A minibinder against a GNAT family acetyltransferase

The starting design is a 66-residue minibinder that lays two helices against an acetyltransferase of the GNAT family from Bacillales. All structures and binding effects described here are computed, not measured.

Target sequence: MDIKVLSECAELIPAIACIQQMEMRIPQNRNYQQAVAKFTQRSLNNNCLPLALVAIEDSLPVGSVSLIENELYSHSHLSPWVATLFVSSHYRGKGIGLRLMQEIELVASKSLGFKRLFLYTDSAAEYYRKINWQVVEVVKPQGRPESVLMSKQLI

Starting binder sequence: RRRRTAKQERKIEELEEDLELLEEAVEQLEEKAKNSGANEEMKEIIKFLKRYVRKLRRKLRRLKRQ

Predicted starting complex, target first:
């Protein structure tokens, strides 16, 4: 299993976007063309925001994670954000998600010089707590599941 | 005659959605391959996605029979 910067494998974006849409089912935001456009933007850089990492196993894109400048309009003063973490259901249980998180944290700290990262999740807070992310704020939007804003200090 | 729970119906819908996404991805990758040539990774991904489409179509047929 190798981890590549998306800029080095941008031809795979149609597959990456497909897998992202299948794994992160968001009916209200389901839009394949929009997903392709987002990954295209994240494919333009390897040394500044936005960027993405792709896990490759068996010659397939099996997971991804992104580092982006802004995530929530209400929190535009916070940056950068880890977003769009997914692993193909066929490749789960192999530590790929942890490896992607470790790599994006390393890129953020060592390559880009960030001291702190943010993320926003509605269902995975306990997972991120186990890898040393802390809850910063709990948000309960009207008619939506409880969500949390989390952060991590980088070494 | 088959009867479906809400859970089974949601699974069928998810498979149908996945098939639509996979078919769109195959189409876009094949178009890229025509326009600019395919490297070995792209060829392997197209092959895998097409096999996965067939697998999901079979699973969908089985679920609709239950």

The binder's first helix presents Glu17 and Asp18 to an arginine-bearing loop of the target, then runs along target Met22, Tyr32, Cys18 and Pro14. Its second helix meets target Glu11, Leu12, Leu60, Pro61 and His90. Each trial modifies the current lead, initially this design, and is compared with it.

Trial 1 combines E17L, L29K and Y52Q. Binder Glu17 forms salt bridges with target Arg25 and Arg30, while Leu29 rests on target Pro14 and Tyr52 on target His90. In the prediction, the set appears to compromise binding severely, and it is dropped. No reliable placement emerges. Lost charge pairing or a lysine beside the nonpolar proline could contribute, but the substitutions cannot be separated.

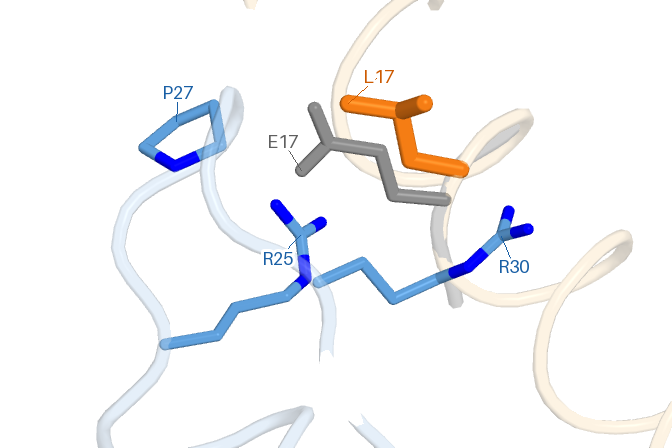
E17L near target Arg25, Pro27 and Arg30, with the old side chain gray, the new one orange and target residues blue. The close-ups each come from a single predicted structure, whose polar contacts are dashed; the discussion ignores those that don't recur across predictions.

Trial 2 makes D18M. Binder Asp18 lies against target Met22 and pairs with target Arg25. The substitution is predicted to reduce affinity sharply and is discarded. The model cannot settle on a bound arrangement, perhaps because methionine, though suited to nonpolar packing, offers the arginine no countercharge.

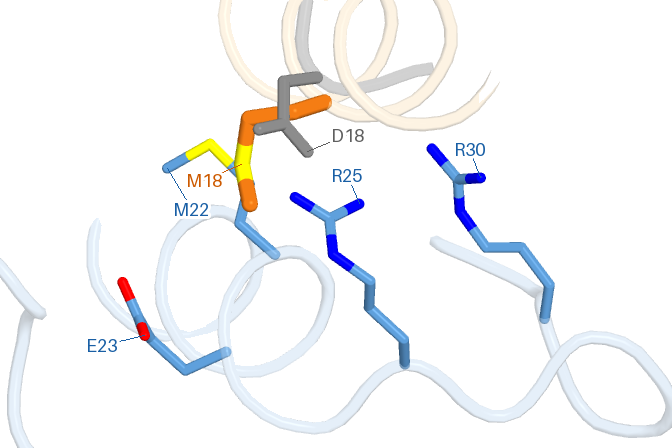
D18M, overlaid on the earlier design's pose, with target Met22, Glu23, Arg25 and Arg30.

Trial 3 brings together E17W, A25L and L49F. Binder Glu17 pairs with the two arginines, Ala25 sits on target Cys18, and Leu49 grazes target Ala15. These substitutions are expected to leave affinity about intact, so the current lead stands. Trp17 lies against target Gln21 and Arg30, Leu25 covers target Pro14, Ala15 and Cys18, and Phe49 reaches target Ala15 and Ile19. Binder Gln28 gains a hydrogen bond to target Tyr32, but Gln28, Leu29 and Lys32 all leave target Pro14. The gains and losses may cancel.

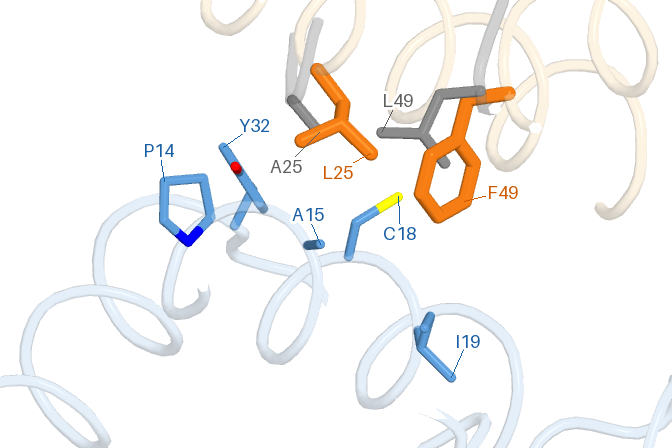
A25L and L49F with target Pro14, Ala15, Cys18, Ile19 and Tyr32.

Trial 4 uses E17D to shorten the binder acid that bridges target Arg25 and Arg30. This variant is predicted to bind about as tightly as the current lead and is not adopted. Asp17 only brushes Arg30, suggesting that the salt bridges from this position contribute little.

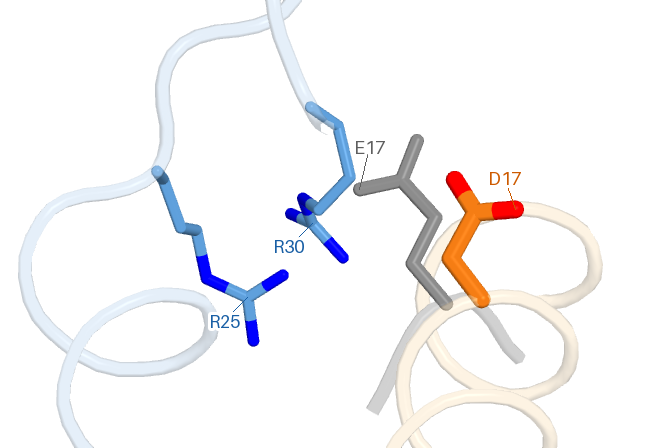
E17D with target Arg25 and Arg30.

Trial 5 applies Y52E to the binder tyrosine resting on target His90. With it in place, the modelled binder outperforms the current lead and replaces it. Glu52 makes only marginal contact with the histidine. The contacts do not explain the gain, though a smaller polar residue may suit this edge better than an aromatic ring.

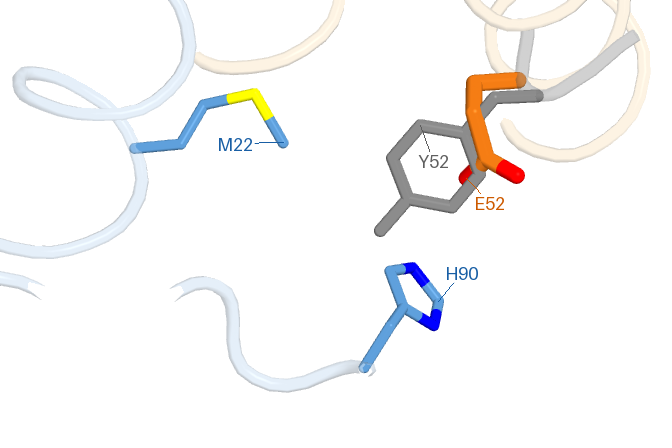
Y52E with target Met22 and His90.

Trial 6 joins E20Q, L22W and A25L. Binder Glu20 has no lasting target contact, Leu22 sits against target Cys18 and Met22, and Ala25 also touches that cysteine. The computed outcome is a large loss of binding, and the set is rejected. No dependable complex forms. Leu25 is tolerated in trial 3, so crowding by Trp22 is a plausible cause, though it is not tested alone.

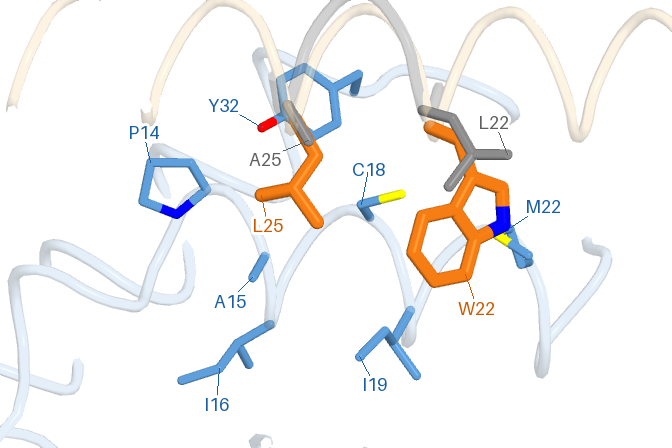
L22W and A25L, overlaid on the earlier design's pose, with target Pro14, Ala15, Ile16, Cys18, Ile19, Met22 and Tyr32.

Trial 7 makes D18E, lengthening the binder acid that contacts target Met22 and Arg25. The calculation indicates that this badly compromises binding, so Asp18 stays. Glu18 still touches Met22 but pairs with target Arg30 instead. Binder Glu17 loses Arg30, Leu22 loses target Cys18, and Glu14 shifts from target Arg25 to Pro27. New contacts from binder Lys32 to target Glu11 and binder Glu41 to target Ser59 evidently do not compensate. The acid's reach seems to matter as well as its charge.

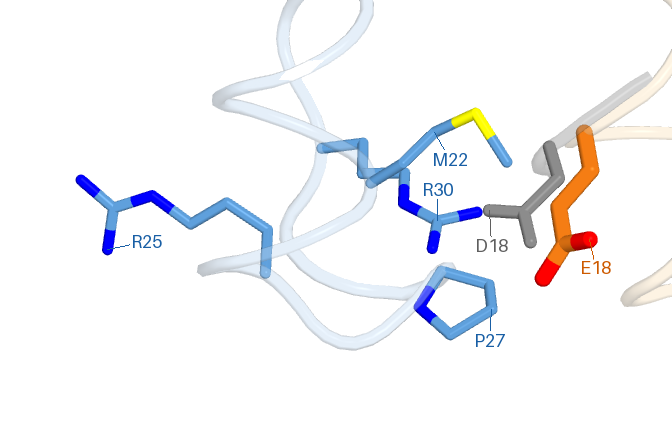
D18E with target Met22, Arg25, Pro27 and Arg30.

Trial 8 introduces I45W where binder Ile45 nestles against target Leu12, Leu60 and Pro61. The substitution is predicted to be strongly affinity-reducing and is set aside. The binder finds no convincing position, probably because this nonpolar patch has too little room for an indole ring.

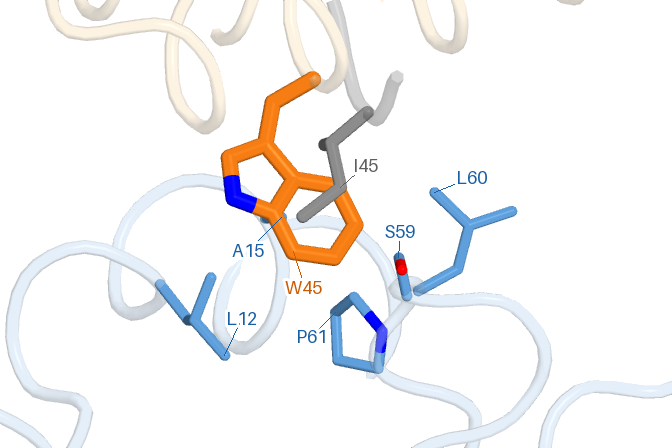
I45W with target Leu12, Ala15, Ser59, Leu60 and Pro61.

Trial 9 makes D18Y at the binder aspartate adjoining target Met22 and Arg25. It is expected to lower affinity greatly and is not kept. The bound geometry is left uncertain. Methionine, glutamate and tyrosine all fare poorly here, implying that the site needs a short acid to meet Arg25.

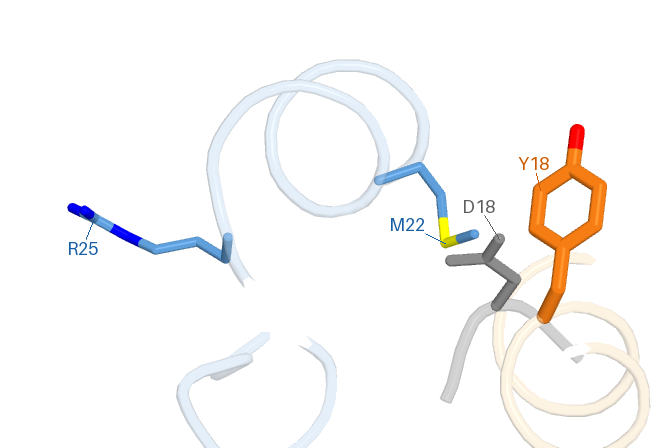
D18Y with target Met22 and Arg25.

Trial 10 applies E52S to the binder glutamate that skims target His90. The variant is predicted to bind about as tightly as the current lead, which keeps Glu52. Ser52 has no persistent target contact. The gain in trial 5 therefore probably owes more to removing tyrosine than to adding negative charge.

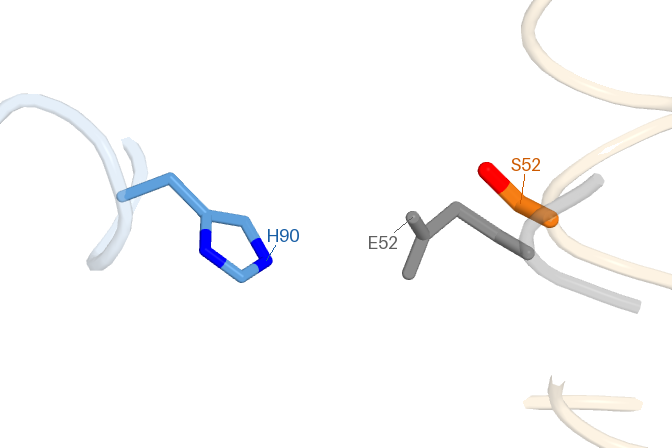
E52S with target His90.

Trial 11 makes E41A. Binder Glu41 lies close to the similarly charged target Glu11. With alanine in place, the binder outperforms the current lead in the prediction and succeeds it. Ala41 just touches target Leu12, so relief of repulsion is a likelier explanation than new packing.

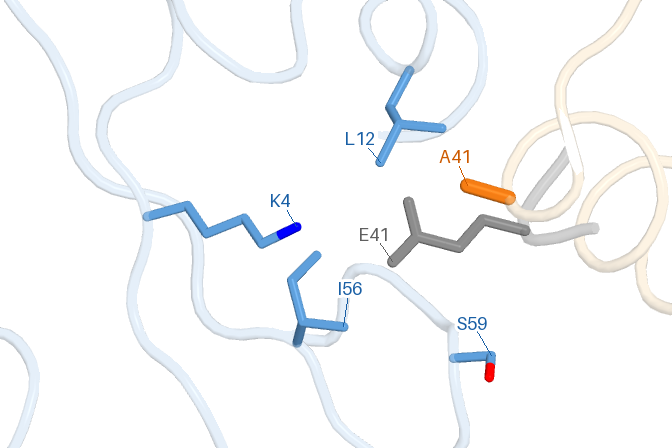
E41A with target Lys4, Leu12, Ile56 and Ser59.

Trial 12 combines A25V, F48Q and E52R. Binder Ala25 contacts target Cys18, Phe48 lies on target Leu60, and Glu52 grazes target His90. The predicted outcome is a major loss of binding, and none of the three is retained. The complex has no well-defined arrangement. Glutamine gives up a broad nonpolar face and valine is a poor helix former, but the arginine could also be responsible.

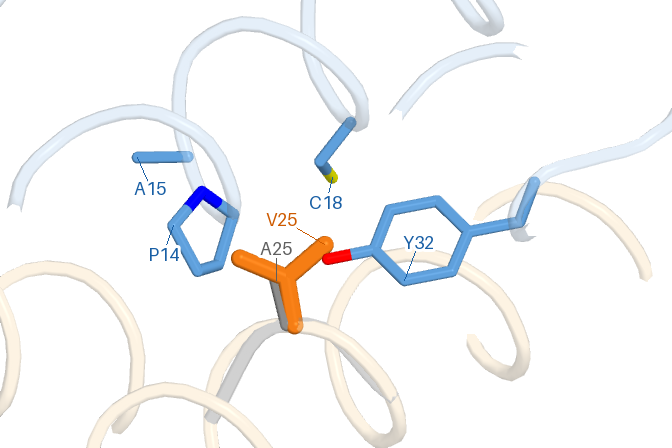
A25V, overlaid on the earlier design's pose, with target Pro14, Ala15, Cys18 and Tyr32.

Trial 13 groups L29S, K32I and I45T. Binder Leu29 and Lys32 both touch target Pro14, while Ile45 now contacts target Leu12, Ala15 and Pro61. In the model, the set appears to boost binding, and this variant becomes the current lead. Ser29 lightly meets target Pro14 and Ala15, Ile32 lies against target Glu11 and Pro14, and Thr45 keeps target Pro61. Smaller residues at 29 and 45 may let the helices seat more comfortably while isoleucine covers the proline, but the credit belongs to the group.

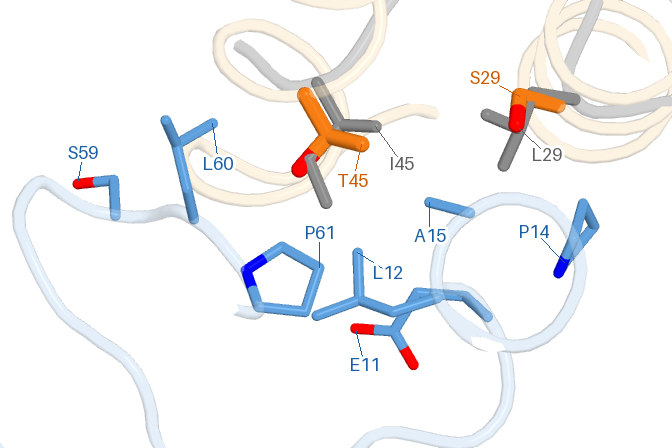
I45T and L29S with target Glu11, Leu12, Pro14, Ala15, Ser59, Leu60 and Pro61.

Trial 14 makes L21N. Binder Leu21 now spans target Gln21, Met22, Arg30 and Tyr32. The substitution is computed to be roughly affinity-neutral and is not taken up. Asn21 retains only the tyrosine, but binder Ala25 gains contact with target Pro14 and Tyr32, and binder Gln28 hydrogen-bonds to that same tyrosine. These adjustments may offset the lost packing.

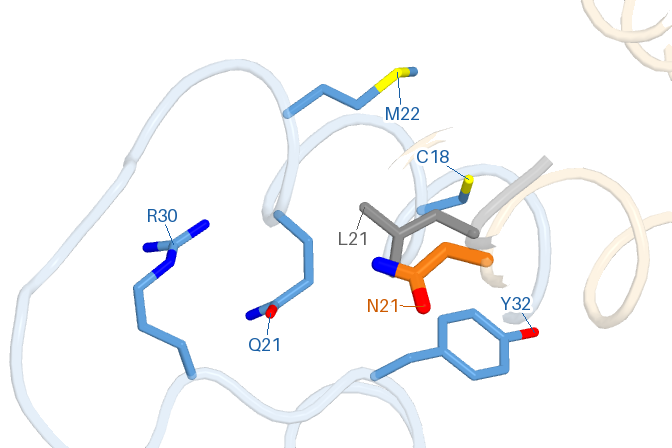
L21N with target Cys18, Gln21, Met22, Arg30 and Tyr32.

Trial 15 introduces M42L where binder Met42 leans on target Glu11. It is expected to leave affinity essentially intact, and the methionine stays. Leu42 touches both Glu11 and target Leu12, suggesting that either nonpolar side chain serves adequately.

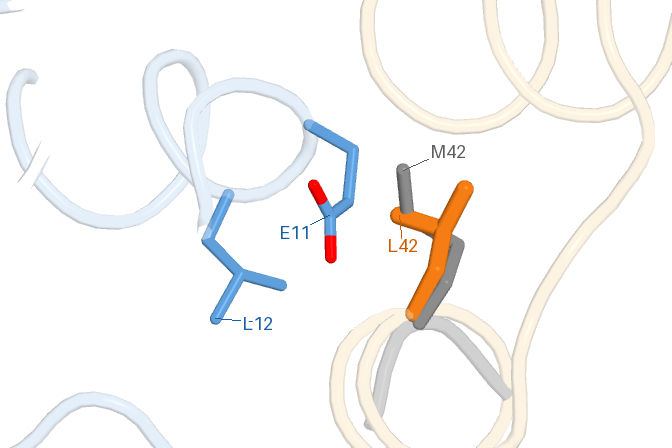
M42L with target Glu11 and Leu12.

Trial 16 makes E44K, reversing the charge of a binder residue now resting on target Ser59. The variant is predicted to bind about as tightly as the current lead, which is retained. Lys44 keeps the serine contact, while target Leu12 gains binder Thr45 and loses binder Ala41. Charge seems to matter little beside this neutral serine.

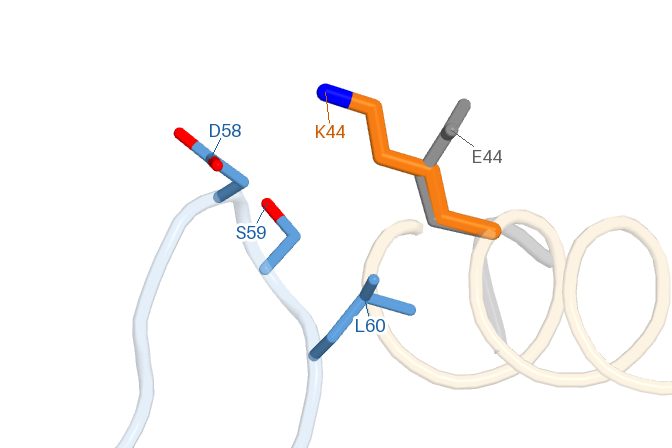
E44K with target Asp58, Ser59 and Leu60.

The best design overall comes from trial 13 and carries L29S, K32I, E41A, I45T and Y52E. It is predicted to bind far better than the starting design, with a confidently modelled interface.

Final binder sequence: RRRRTAKQERKIEELEEDLELLEEAVEQSEEIAKNSGANEAMKETIKFLKREVRKLRRKLRRLKRQ

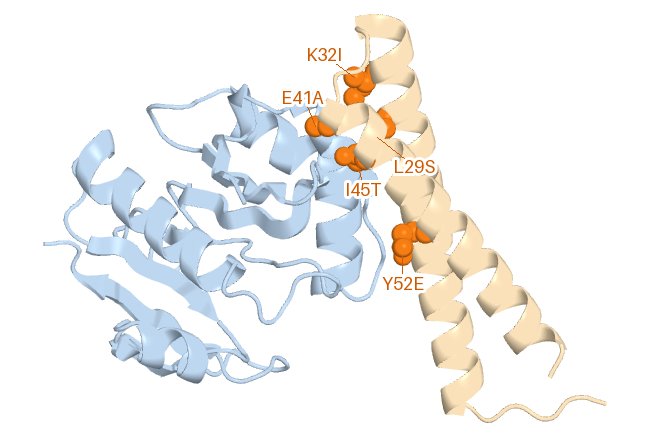
The final complex, with the target pale blue, the binder pale orange and side chains that differ from the start as orange spheres.

Against this target, the predictions most clearly favor a short acid at binder position 18, where aspartate lies on target Met22 and pairs with target Arg25. Around it, binder Leu21, Leu22 and Ala25 cover the surface formed by target Cys18, Met22 and Tyr32, and binder Phe48 covers target Leu60. Nonpolar residues at 22 and 48 are prudent to keep, although the evidence comes only from combined substitutions.

The predictions also favor a small neutral residue at binder 41 near target Glu11, a modest polar one at 52, and the combination of Ser29 and Ile32 by target Pro14 with Thr45 on target Pro61. Binder positions 17, 21, 42 and 44 tolerate some variation. The features to avoid are a longer or uncharged side chain at 18, an acid at 41, tryptophan at 45, tyrosine at 52 and possibly extra bulk at 22.